Client: The target is a bacterial tRNA/rRNA methyltransferase SpoU type domain-containing protein.

Target sequence: MFRRNLNIYIALENIRSLFNIGAVFRTCSFFGFTHVILVGYSGKTKNTKNKTILNKEILKSSLGSEKDLQITFLETANDLVKFCKENGLNLISIEQGLTSIELTEFIELNKSKKKSILGEGKGAVLVFGNEVSGVSDIVLKHSKATLEIPRLGKHNSLNITTACGIVLYELSRI

Starting minibinder: SAKLRRKERNFRKAKPIMNRIVLRMIERGLKAKGKMSLDENGKVTVSVSVEDPDDPELGQRTANFLVELLKDFVNSLSD

Consultant: All structures and effects here come from computation, and none from experiment.

Client: What do Thr62→Lys and Ser78→Asp do to the starting binder?

Consultant: Predicted affinity increases, making this the best design so far. Lys62, in the binder's second helix, keeps threonine's contact with target Thr99 and adds a hydrogen bond to target Thr146. In the binder's tail, Ser78 only grazes target Ser112, whereas Asp78 hydrogen-bonds to it and to the backbone of neighboring Lys113. Lysine's reach and aspartate's ability to accept hydrogen bonds may both help, but their effects cannot be separated.

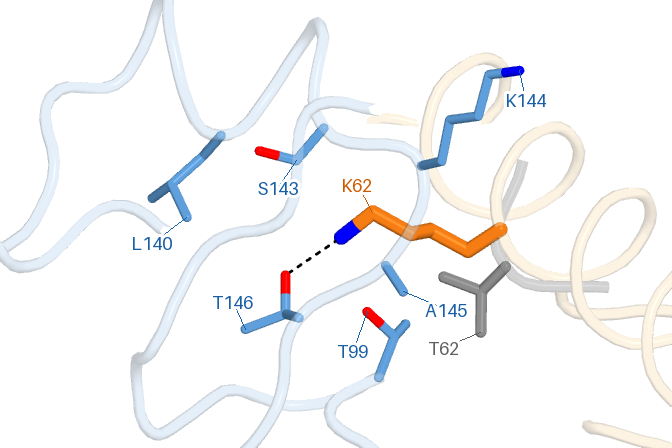
Thr62→Lys near target Thr99 and Thr146, with the old side chain gray, the new one orange and target residues blue. Throughout, dashed lines are the polar contacts of just the one model drawn; the discussion ignores those that don't recur across predictions.

Client: And adding Lys13→Gln and Met25→Tyr, both in the first helix?

Consultant: Predicted affinity increases again, and both are kept. Position 13 just brushes target Glu108 with either side chain. Tyr25 rests against target Thr99 as methionine does, but also hydrogen-bonds to its backbone. That makes the tyrosine hydroxyl the likelier contributor, though neither mutation is tested alone.

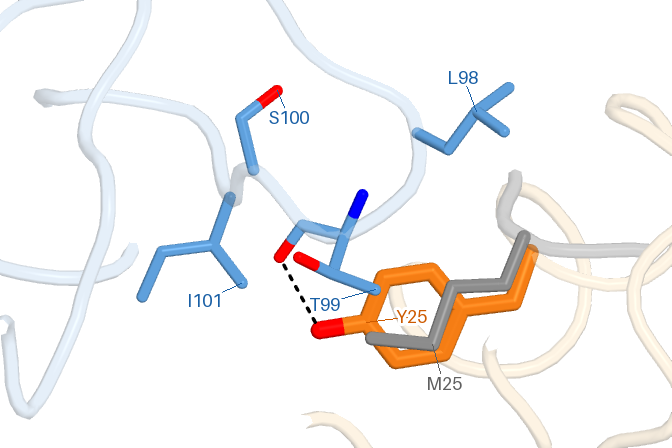
Met25→Tyr beside target Leu98, Thr99, Ser100 and Ile101.

Client: What about Leu69→Met in the second helix?

Consultant: This increases predicted affinity and becomes the best design so far. Leucine touches the target's hydrophobic Phe106, Leu109 and Ile117; methionine retains Phe106 and Leu109, while binder Asp72 gains contact with target Lys115. The flexible, unbranched chain may fit this patch more comfortably, although the contacts alone don't explain the gain.

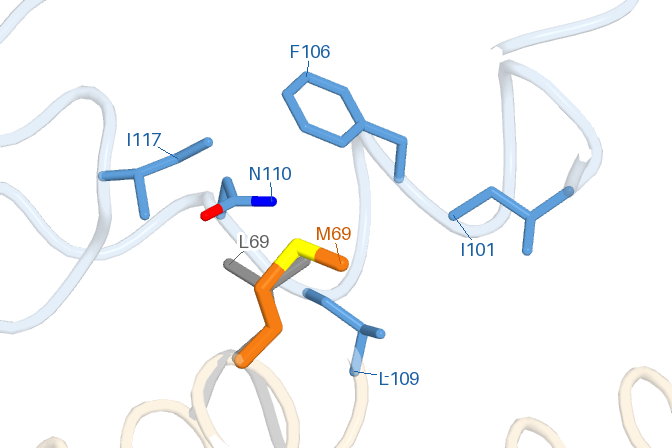
Leu69→Met among target Phe106, Leu109 and Ile117.

Client: Suppose that design takes Met69→Ile and Asp78→Glu.

Consultant: Predicted affinity decreases, so neither stays. Ile69 touches the same target residues as the earlier leucine. Glu78 still bonds to the target backbone at Lys113 and Lys114, as Asp78 does in the best design so far, but loses the bond to target Ser112. Either branching at 69 or extra length at 78 could be responsible.

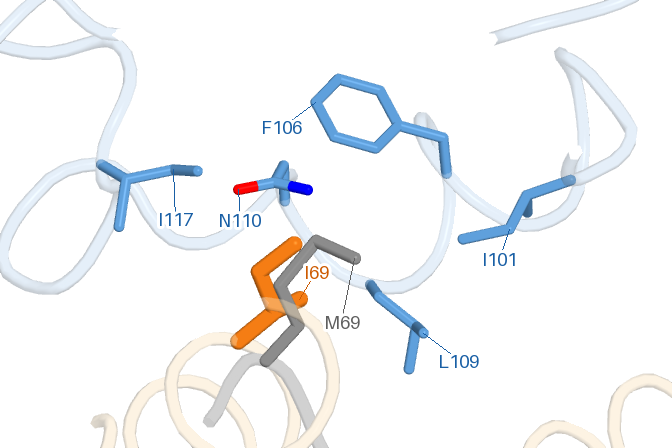
Met69→Ile with target Phe106, Leu109 and Ile117.

Client: How does Arg28→Ala with Met69→Leu fare?

Consultant: There is a large decrease in predicted affinity, and both are dropped. From the binder's first helix, Arg28 hydrogen-bonds to the backbone of target Gly97, Leu98 and Ser100 and forms a salt bridge with target Glu148. Alanine scarcely reaches that loop. Restoring leucine undoes an earlier gain, but the size of the drop suggests that losing arginine hurts too.

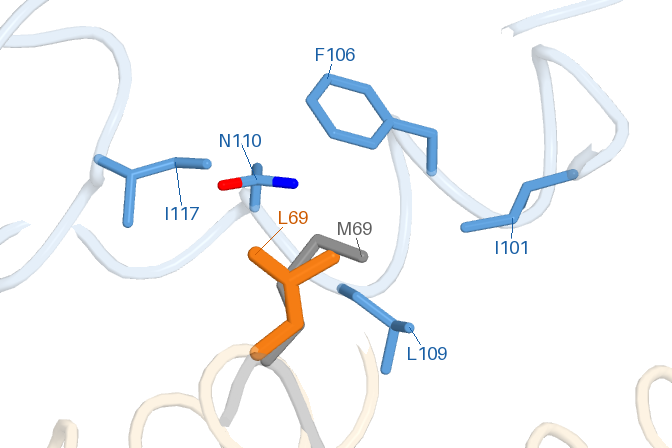
Met69→Leu next to target Phe106, Leu109 and Ile117.

Client: What happens with Ile21→Thr and Phe65→Gln?

Consultant: Predicted affinity decreases sharply, so the design is set aside. In the first helix, Ile21 lies against target Ile101 and Glu105, which the smaller threonine hardly reaches. In the second, Phe65 covers target Ile117, Lys144 and Ala145; glutamine keeps only Lys144 and adds a bond to the backbone of target Ser143. Binder Arg24 also loses its salt bridge to target Glu102. Lost hydrophobic packing probably outweighs the new bond, though either mutation could dominate.

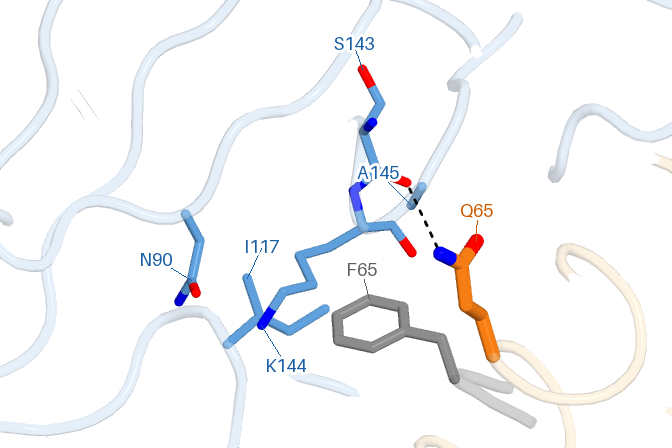
Phe65→Gln near target Ile117, Ser143, Lys144 and Ala145.

Client: And Arg28→His together with Leu58→Tyr?

Consultant: The pair decreases predicted affinity and is discarded. His28 keeps a bond to the backbone of target Leu98, but the links to target Gly97, Ser100 and Glu148 disappear. Position 58, in the second helix, leans on target Lys141 either way. The likelier cause is histidine, which is shorter than arginine and mostly uncharged.

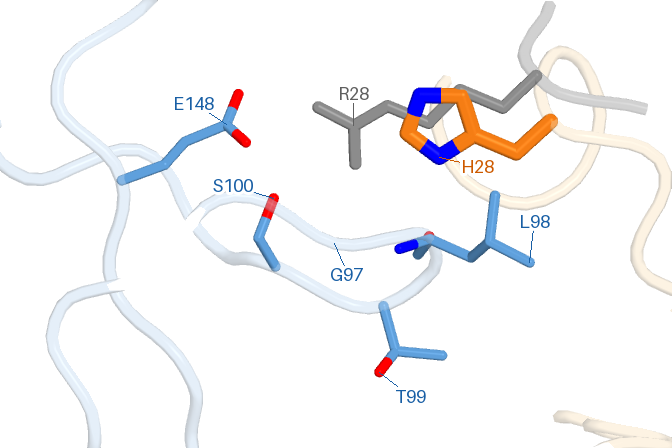
Arg28→His beside target Gly97, Leu98, Ser100 and Glu148.

Client: What does Arg24→Gln do alone?

Consultant: Predicted affinity decreases, so Arg24 remains. This first-helix arginine forms salt bridges with target Glu102 and Glu105. Glutamine hydrogen-bonds to Glu102 but cannot pair charges. Although salt bridges appear elsewhere, this acidic patch seems to prefer a positive side chain at 24.

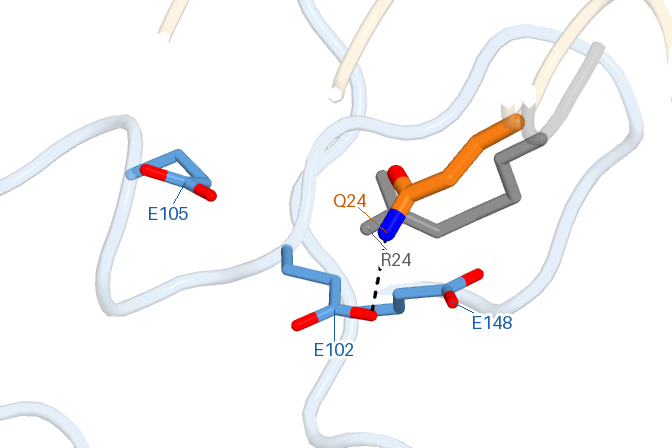
Arg24→Gln with target Glu102, Glu105 and Glu148.

Client: How about Arg28→Tyr and Asp78→Ser?

Consultant: Predicted affinity decreases greatly, and neither is carried forward. Tyr28 sits against target Gly97 and Leu98, retaining only the Gly97 backbone bond and no salt bridge. Ser78 gives up the tail's hydrogen bonds, and binder Lys62 loses its bond to target Thr146. Weakening several polar attachments at once plausibly explains the drop.

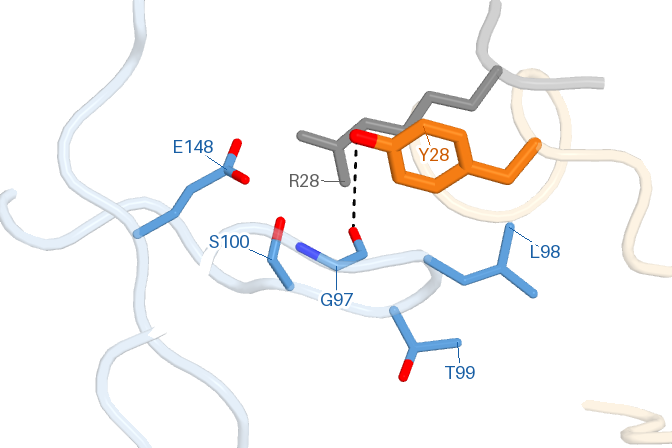
Arg28→Tyr near target Gly97, Leu98 and Glu148.

Client: And if Arg28→Tyr comes with Asn75→Ile instead?

Consultant: Again the decrease in predicted affinity is large, and the best design so far stands. Here Tyr28 merely rests on target Leu98, with none of arginine's polar bonds, and binder Ile21 loses contact with target Ile101. Position 75, in the second helix, touches target Lys115 before and after. With Asp78 intact this time, suspicion falls more firmly on replacing Arg28.

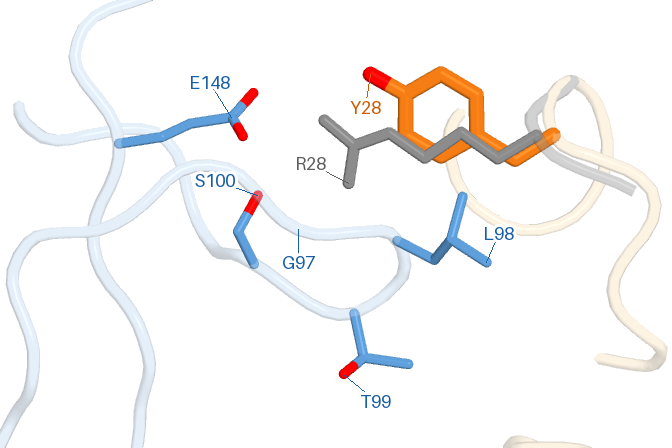
Arg28→Tyr alongside target Leu98, Ser100 and Glu148.

Client: What comes of Phe73→His and Asp78→Ala?

Consultant: They decrease predicted affinity and are left out. Phe73, in the second helix, lies across target Glu108 and Leu109. Histidine keeps the Leu109 contact and bonds to the Glu108 backbone, but offers a less hydrophobic ring. Alanine's side chain cannot replace Asp78's hydrogen bonds to the target loop. Both changes may contribute.

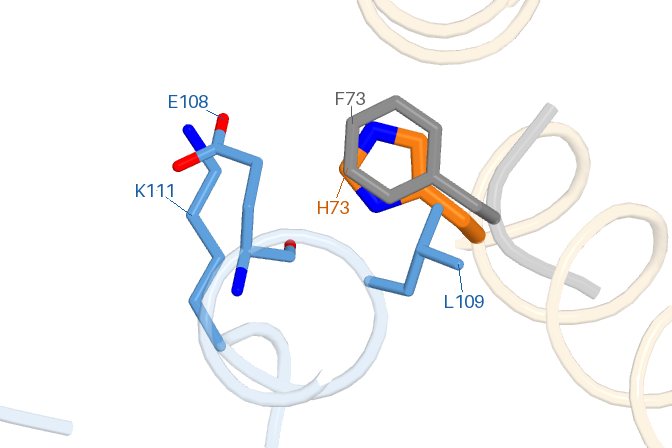
Phe73→His beside target Glu108, Leu109 and Lys111.

Client: What about Asp79→Glu?

Consultant: Predicted affinity is essentially unchanged, and Asp79 stays. Neither side chain makes lasting contact with the target from the binder's tip, so exchanging one acid for another presumably matters little.

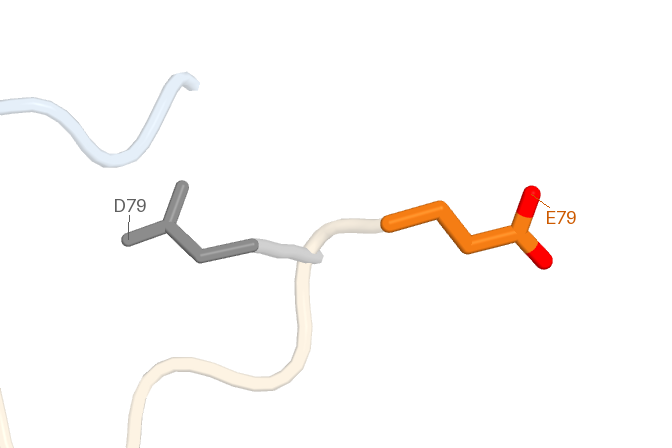
Asp79→Glu, with the old binder laid onto the new pose and no target residue close enough to draw.

Client: And Lys62→Glu?

Consultant: The charge reversal decreases predicted affinity, so lysine is retained. Glu62 preserves the hydrogen bond to target Thr146 and adds one to target Thr99, so the contacts don't account for the loss. A negative charge may suit this surface less well, or cost more to remove from water.

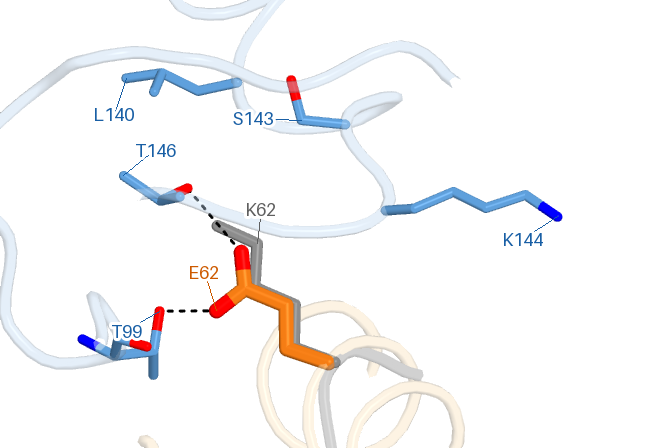
Lys62→Glu near target Thr99 and Thr146.

Client: What follows from Asp55→Phe with Met69→Gln?

Consultant: Predicted affinity decreases, and neither is adopted. In a binder loop, Phe55 trades aspartate's salt bridge with target Lys141 for packing against target Asp137, Leu140 and Lys141. Gln69 keeps methionine's partners, reaches target Ile117 and hydrogen-bonds to target Asn110. The added contacts may not repay a lost charge pair and a polar amide in a hydrophobic patch.

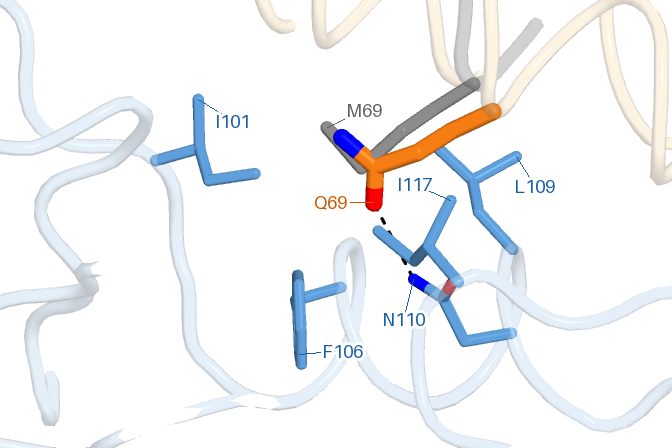
Met69→Gln among target Phe106, Leu109, Asn110 and Ile117.

Client: How does Ser76→Lys do?

Consultant: Predicted affinity holds about level, so Ser76 stays. In the binder's tail, serine skims target Ser112 and Lys115, while the longer lysine settles against them. Binder Asp78 meanwhile loses its bond to the backbone of target Lys114, perhaps cancelling any benefit.

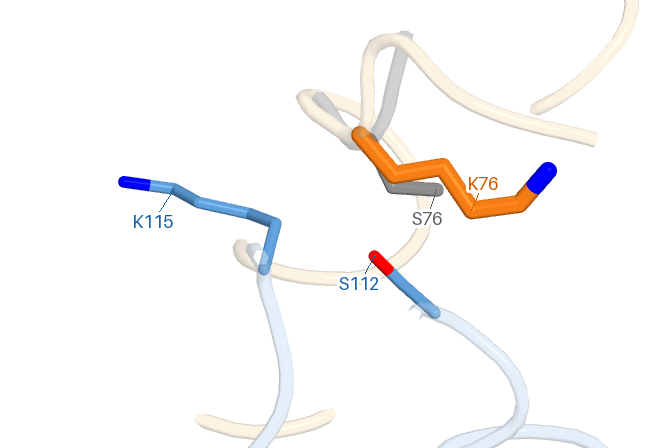
Ser76→Lys beside target Ser112 and Lys115.

Client: Which design is best overall?

Consultant: The one carrying Lys13→Gln, Met25→Tyr, Thr62→Lys, Leu69→Met and Ser78→Asp. Its predicted affinity is far above the starting design's, and its interface is modelled with confidence.

Final sequence: SAKLRRKERNFRQAKPIMNRIVLRYIERGLKAKGKMSLDENGKVTVSVSVEDPDDPELGQRKANFLVEMLKDFVNSLDD

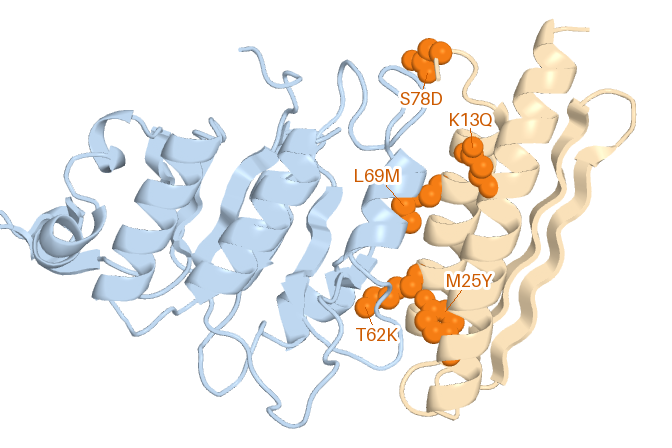
The whole final complex, with the target pale blue, the binder pale orange and side chains that differ from the start as orange spheres.

Client: So what does this target want from a binder?

Consultant: The predictions favor a hydrophobic center flanked by polar anchors. On the binder's first helix, they favor arginine at 24 for target Glu102 and Glu105, and at 28 for target Glu148 and the backbone around Leu98. In the center, they favor methionine at 69 against target Phe106 and Leu109, supported by the binder's nonpolar Ile21, Phe65 and Phe73. Binder Ile17 and Leu70 also touch that patch but are untested.

Around it, the favored hydrogen-bonding residues are Tyr25 for the target's Thr99 backbone, Lys62 for its Thr146, and Asp78 for its Ser112 to Lys114 loop. Among these positions, only 24, 62 and 69 are tested singly, so the other preferences are less certain.

The predictions argue against replacing either arginine, making the center polar, branching at 69, placing an acid at 62 or changing Asp78. Extra contacts alone do not reliably increase predicted affinity, especially when they displace a salt bridge or hydrophobic packing.